Student: The target is a bacterial HEPN domain-containing protein.

Its sequence: MDKNKIALSSLALDLKRVALGYFRGSNSMAERFFEEALRRKKEIDSRKVKPYIRNLLSNFEKIMFDHDQKKQAEDALMYSTLFQNASLAKK

The starting antibody Fv, numbered sequentially along each chain: VH: QVQLVQSGAEVKKPGASVKVSCKAFGYTSDVDTIHWVRQAPGQGLEWVGWILLLTGTTRYAQKFQGRVTMTRDTSISTAYMELSRLRSDDTAVYYCARSLGLMMPRILAYWGQGTMVTVSS VL: DIQMTQSPSSVSASVGDRVTIACQASQSISSRLNWYQQRPGKAPQLLIYKASTLHSGVPSRFSGSGSGTDFTLTINSLQPEDFATYYCQQGYSGSTTFGGGTKLEIK

Predicted complex (target, then binder):
């Protein structure tokens, strides 16, 4: 399996778990999995992914700066779906 | 327990640059947001910017855009702030501060001791 | 930028007094208001975050309240070590901003 696609799938799962952490009222779970998401991003060579994926990778970090925890959870779930779709996309 | 230790005081002439370091001790220092905040003598607190240690991503206050550069060396858990083209009104104590948590980046929980930077001709 | 206005700029009080410090934001910041204590010659220390949550190790005589634009910090039964300057800070959006500070002096 493509190394970048594995990393994108792992990133998608991490962000889903961020959303789940907030829905369950566990800030520590959300924090741990957002940290893992940032580490997964580092494994992806942004020069070797499609431009739209590169934009997603640069933009999801902004979740950490949102003032509204409900919106943080909603955005994490949205990015999880987008990265999961990217990991499964045919060429 | 998180502890931030900053480099020593500096005296500079106008037009020079200064680079202040902030070394983190304790658990989990490479995933934090490190803020820089300055305080001119007898004045209040002024936010300069932040750096996310894990990724190197930065944001600067508009006032300092073009003059400040924030960097880090994760191997030694150290953040740096470099301010160029110094003016006398840059004389201040410069603090580094670590956020309370990754998802609470604007809550400045742990502060360094401060570094006095004096700019005089 | 969101401007933060503190009042009063200074206050004199005695040990044992109850002191209230106000902070007003130029627009709603929800409950994203933090309070810091700075003793003379020392770095600031976080007291309260998200308007009302006490930071670890902060004495229970400190409390915070408010939401939207109007916030207060209250010190019940003032102690000698509470002589300091207090800053509010918005953690809501953009470049974070601090209030001008309130100097608490012991009579």
């Amino acid at each position: 399996m493509d190394k970048n696609k594995i990393a994108l799938s792992s990133l998608a799962l991490d962000l889903k778990r961020v959303a789940l952490g907030y829905f369950r009222g566990s800030n520590s779970m959300a924090e741990r999995f957002f940290e893992e998401a940032l580490r997964r991003k580092k494994e992806i060579d942004s020069r070797k992914v499609k431009p739209y994926i590169r934009n997603l990778l640069s933009n999801f970090e902004k979740i950490m700066f949102d003032h509204d925890q409900k919106k943080q959870a909603e955005d994490a779930l949205m990015y999880s779906t987008l990265f999961q779709n990217a990991s499964l996309a045919k060429k | 327990q998180v502890q931030l230790v900053q480099s020593g005081a500096e005296v500079k002439k106008p037009g020079a640059s200064v680079k202040v370091s902030c070394k983190a001790f304790g658990y989990t220092s490479d995933v934090d947001t490190i803020h820089w905040v300055r305080q001119a003598p007898g004045q209040g607190l002024e936010w300069v910017g932040w750096i996310l240690l894990l990724t190197g991503t930065t944001r600067y206050a508009q006032k300092f855009q073009g003059r400040v550069t924030m960097t880090r060396d994760t191997s030694i858990s150290t953040a740096y702030m470099e301010l160029s083209r110094l003016r006398s009104d840059d004389t201040a104590v410069y603090y580094c501060a670590r956020s309370l948590g990754l998802m609470m980046p604007r809550i400045l929980a742990y502060w360094g001791q401060g570094t006095m930077v004096t700019v005089s001709s | 930028d969101i401007q933060m206005t503190q009042s009063p700029s200074s206050v004199s009080a005695s040990v044992g007094d109850r002191v209230t410090i106000a902070c007003q934001a130029s627009q709603s910041i929800s409950s994203r208001l933090n309070w810091y204590q700075q003793r003379p010659g020392k770095a600031p220390q976080l007291l309260i975050y998200k308007a009302s949550t006490l930071h670890s190790g902060v004495p229970s005589r400190f409390s915070g309240s408010g939401s939207g634009t109007d916030f207060t910090l209250t010190i019940n039964s003032l102690q000698p070590e509470d002589f300091a300057t207090y800053y509010c800070q918005q953690g809501y959006s953009g470049s974070t901003t601090f209030g001008g500070g309130t100097k608490l002096e012991i009579k």

Tutor: However plausible, all the structures and binding effects here are computed, not measured.

Student: What happens on changing heavy-chain Leu102 to Tyr?

Tutor: This CDR-H3 leucine lies against the target's Phe34, Glu35, Leu38 and Met64, and its backbone hydrogen-bonds to Glu31. With tyrosine, the design is a far poorer predicted binder. No reliable bound arrangement emerges, perhaps because the ring is too bulky to fit against these helices. Leucine stays.

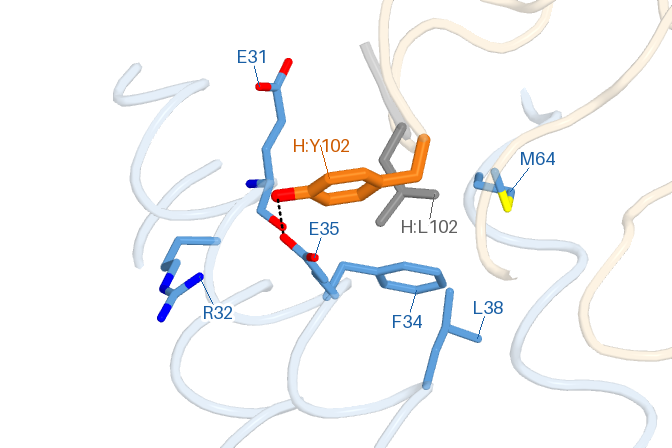
Heavy-chain Leu102 to Tyr, with the old side chain gray, the new one orange and target residues, including Phe34, Glu35, Leu38 and Met64, blue. These views use one predicted model apiece and draw its polar contacts as dashes; the text counts only contacts that most of the models share.

Student: And heavy-chain Leu54 to Gln?

Tutor: Leu54, in CDR-H2, rests on the target's Leu38 and Lys42. The modelled interaction gets much weaker, and the antibody cannot be placed with confidence. Leu38 and the carbon stem of Lys42 probably offer a greasy surface that suits a polar amide badly. The substitution is dropped.

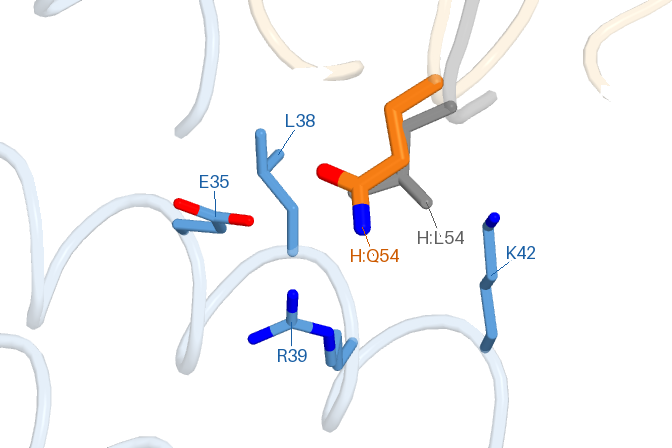
Heavy-chain Leu54 to Gln, beside target Glu35, Leu38, Arg39 and Lys42.

Student: What about heavy-chain Leu54 to Asp?

Tutor: This replaces the same contact with target Leu38 and Lys42, and gives a much poorer predicted binder with no dependable complex. Although the target's Arg39 and Lys42 offer positive charge nearby, that apparently cannot make up for lost hydrophobic packing. The starting sequence remains the working design.

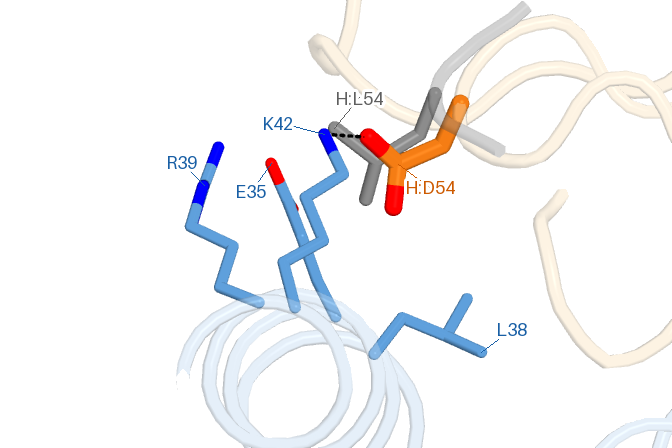
Heavy-chain Leu54 to Asp, near target Leu38, Arg39 and Lys42.

Student: How does heavy-chain Gly101 to Pro fare?

Tutor: This CDR-H3 glycine only grazes target Glu31. Proline makes the modelled interaction weaker, so glycine is kept. There is no trustworthy structure to inspect, but proline restricts the backbone and adds bulk where the loop may need freedom or room.

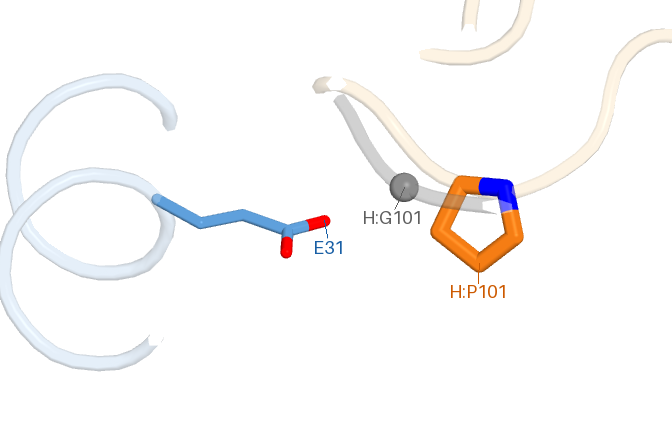
Heavy-chain Gly101 to Pro, next to target Glu31.

Student: What does heavy-chain Leu102 to Val do?

Tutor: It shortens the side chain touching target Phe34, Glu35, Leu38 and Met64. The result is a better predicted binder and becomes the working design. Valine keeps the backbone hydrogen bond to target Glu31 and now packs against that residue, while giving up Leu38, which heavy-chain Val31 picks up. The compact side chain may let the loop seat more comfortably, even though heavy-chain Asp32 comes near the like-charged target Glu35.

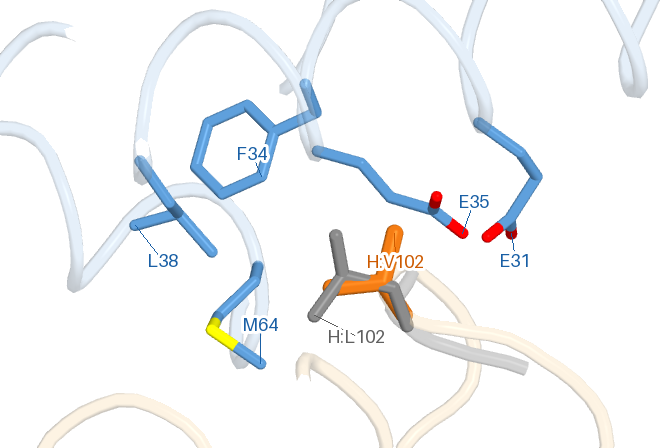
Heavy-chain Leu102 to Val, among target Glu31, Phe34, Glu35, Leu38 and Met64.

Student: And heavy-chain Met103 to Val?

Tutor: This CDR-H3 methionine reaches the target's Tyr22, Glu31, Phe34, Met64 and Gln72, with a backbone hydrogen bond to Glu31. The modelled interaction gets weaker. Valine holds on to Glu31 and Phe34 and adds target Ala30, but loses Tyr22, Met64 and Gln72, so it is probably too short. New hydrogen bonds from heavy-chain Thr55 and Thr57 to target Glu61 do not compensate, and methionine stays.

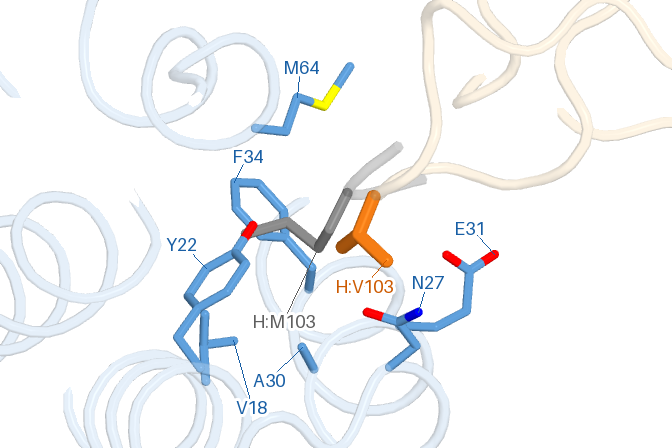
Heavy-chain Met103 to Val, with target Tyr22, Ala30, Glu31, Phe34 and Met64.

Student: What comes of heavy-chain Pro105 to Tyr?

Tutor: Pro105, also in CDR-H3, sits against target Met64 and Phe65. The design is a far poorer predicted binder, without a convincing bound position. Proline may both shape the loop and fit a space too tight for tyrosine, and it is retained.

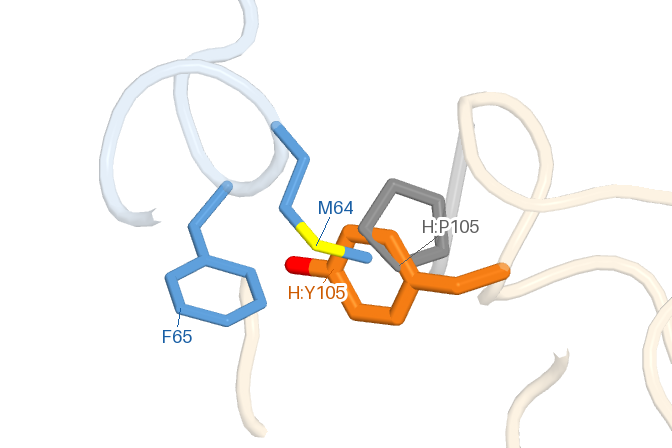
Heavy-chain Pro105 to Tyr, beside target Met64 and Phe65.

Student: How about heavy-chain Met103 to Leu?

Tutor: Again this replaces the methionine spanning target Tyr22, Glu31, Phe34, Met64 and Gln72. The modelled interaction gets stronger, and Leu103 joins Val102 in the working design. Leucine packs against Tyr22, Glu31, Phe34 and Met64, adds target Ala30, and makes backbone hydrogen bonds with both Glu31 and Gln72, although heavy-chain Val102 loses Met64. Leucine likely supplies enough hydrophobic reach with less flexibility than methionine.

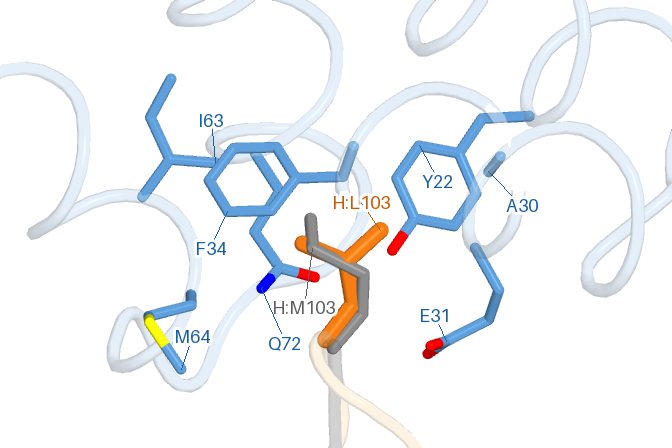
Heavy-chain Met103 to Leu, among target Tyr22, Ala30, Glu31, Phe34, Met64 and Gln72.

Student: What happens with heavy-chain Gly101 to Leu?

Tutor: Glycine has only a glancing contact with target Glu31. Leucine gives a poorer predicted binder and is not kept. It does pack against Glu31, and heavy-chain Thr55 and Thr57 gain hydrogen bonds to target Glu61. However, packing is lost between heavy-chain Val102 and target Glu35, and between heavy-chain Arg106 and target Phe65, suggesting that the added bulk shifts the loop.

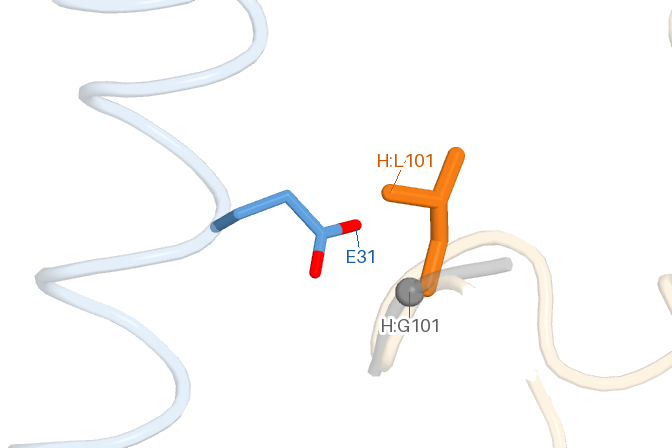
Heavy-chain Gly101 to Leu, near target Glu31.

Student: And heavy-chain Gly101 to Thr?

Tutor: The starting point is the same glycine, just brushing target Glu31. The modelled interaction gets weaker, so glycine remains. Threonine hydrogen-bonds to Glu31 and packs against it, and heavy-chain Val102 regains target Met64, so the contacts do not explain the result. Possibly the loop prefers a backbone shape that glycine adopts most easily.

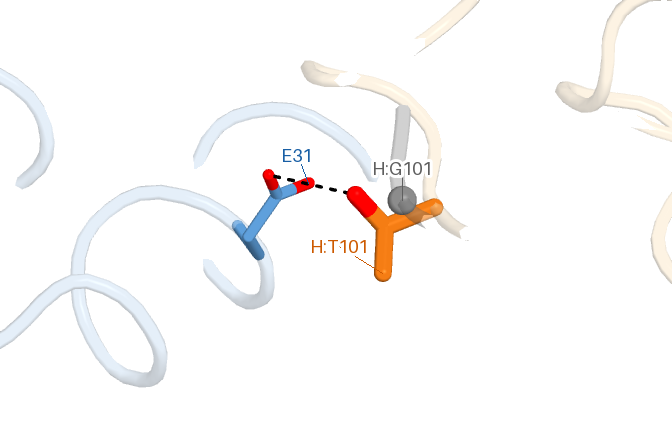
Heavy-chain Gly101 to Thr, alongside target Glu31.

Student: What about heavy-chain Val102 to Lys?

Tutor: Valine nestles against target Glu31, Phe34 and Glu35, its backbone bonded to Glu31. Lysine makes a much poorer predicted binder, with no reliable placement. Despite the neighbouring glutamates, the site probably has little room for a long, charged side chain. Valine stays.

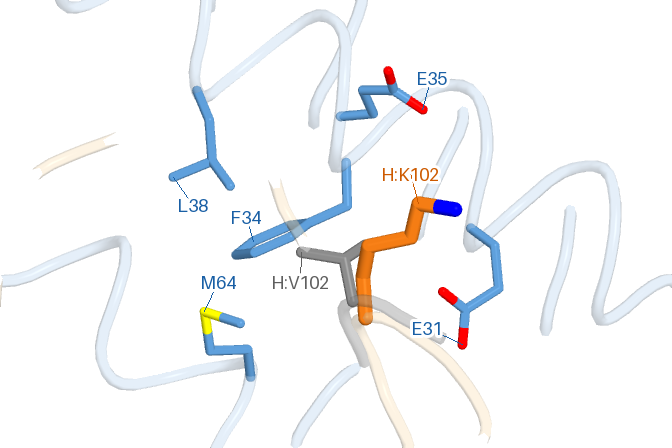
Heavy-chain Val102 to Lys, with target Glu31, Phe34 and Glu35.

Student: How does heavy-chain Leu103 to Arg turn out?

Tutor: Leucine occupies the patch formed by target Tyr22, Ala30, Glu31, Phe34 and Met64. The modelled interaction becomes far weaker, and no credible complex forms. Burying a large charged group in mostly nonpolar surroundings is the likely cost. The working design is unchanged.

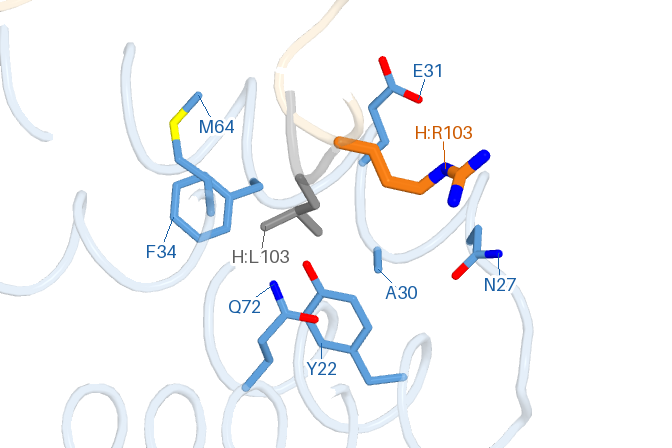
Heavy-chain Leu103 to Arg, near target Tyr22, Glu31, Phe34 and Met64.

Student: And heavy-chain Leu103 to Gln?

Tutor: This takes the same leucine away from target Tyr22, Phe34, Met64 and their neighbours. It is a far poorer predicted binder whose bound geometry is uncertain, so leucine is kept. Glutamine is uncharged and about as long as methionine, which points to polarity as the problem.

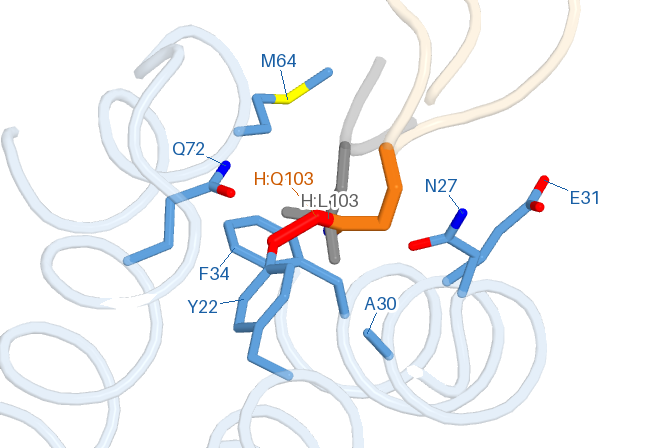
Heavy-chain Leu103 to Gln, beside target Tyr22, Ala30, Phe34 and Met64.

Student: What does heavy-chain Thr57 to Tyr do?

Tutor: In the working design, this CDR-H2 threonine scarcely reaches target Glu61. The modelled interaction gets weaker. Tyrosine finds no lasting contact with the target, so its ring seems to add bulk for no return. Threonine stays.

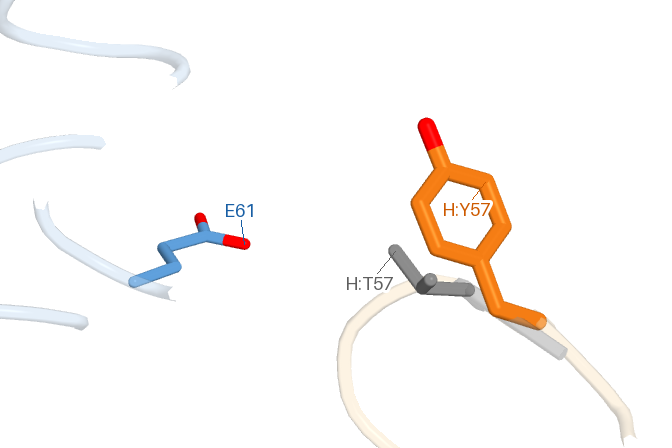
Heavy-chain Thr57 to Tyr, with target Glu61.

Student: How about heavy-chain Val102 to Tyr?

Tutor: Valine's partners are still target Glu31, Phe34 and Glu35. The design is a much poorer predicted binder and is set aside. As when tyrosine replaces leucine here, no dependable complex appears, which supports the idea of a size limit.

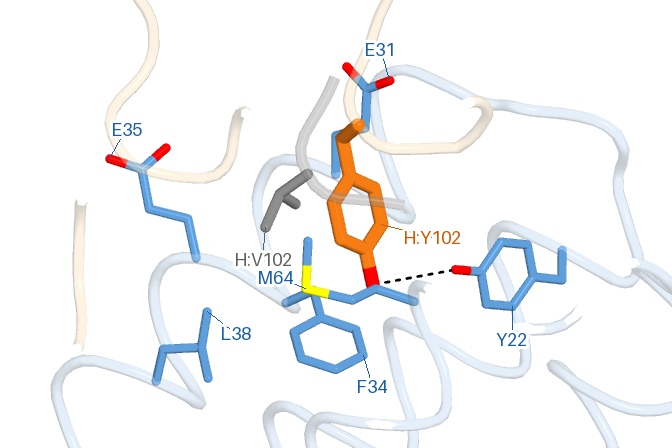
Heavy-chain Val102 to Tyr, among target Glu31, Phe34, Glu35, Leu38 and Met64.

Student: What happens with light-chain Arg32 to Asn?

Tutor: This CDR-L1 arginine leans on target His67 and hydrogen-bonds to its backbone. The modelled interaction gets stronger, and the substitution enters the working design. Asparagine keeps the hydrogen bond without the packing, while heavy-chain Leu103 gains packing against target Gln72. A short, neutral side chain may make the same bond while giving up less freedom of movement.

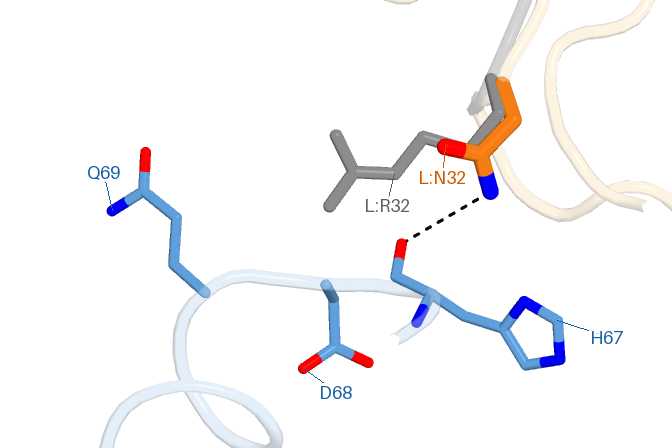
Light-chain Arg32 to Asn, near target His67, Asp68 and Gln69.

Student: Which design is best overall?

Tutor: The one combining heavy-chain Leu102 to Val, heavy-chain Met103 to Leu and light-chain Arg32 to Asn. It is a far better predicted binder than the start, with a confidently modelled interface.

Its sequence: VH: QVQLVQSGAEVKKPGASVKVSCKAFGYTSDVDTIHWVRQAPGQGLEWVGWILLLTGTTRYAQKFQGRVTMTRDTSISTAYMELSRLRSDDTAVYYCARSLGVLMPRILAYWGQGTMVTVSS VL: DIQMTQSPSSVSASVGDRVTIACQASQSISSNLNWYQQRPGKAPQLLIYKASTLHSGVPSRFSGSGSGTDFTLTINSLQPEDFATYYCQQGYSGSTTFGGGTKLEIK

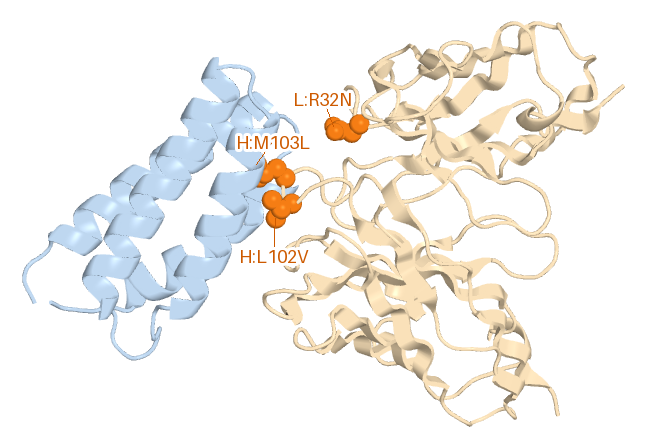
The whole final complex, with the target pale blue, the antibody pale orange and the side chains that differ from the start as orange spheres.

Student: So what does this target want from a binder?

Tutor: The predictions favor closely sized hydrophobic side chains in heavy-chain CDR-H3: a compact valine at 102 against target Glu31, Phe34 and Glu35, and a leucine at 103 reaching Tyr22, Phe34 and Met64, both with backbone hydrogen bonds to Glu31. They also favor heavy-chain Gly101, heavy-chain Pro105 against target Met64 and Phe65, and heavy-chain Leu54 against target Leu38 and Lys42. At light-chain 32, asparagine is preferred to arginine for bonding to the backbone of target His67.

Other modelled contacts go untested by substitution: heavy-chain Asp30 forms a salt bridge with target Arg39, heavy-chain Trp50 and Arg106 meet target Phe65, heavy-chain Leu52 touches target Met64, and light-chain Tyr92 holds target His67.

On the heavy chain, the predictions argue against replacing Gly101, against tyrosine at 57, 102 or 105, and against shortening 103 to valine. They strongly disfavor the polar or charged replacements tried at 54, 102 and 103, even where the target offers an opposite charge close by.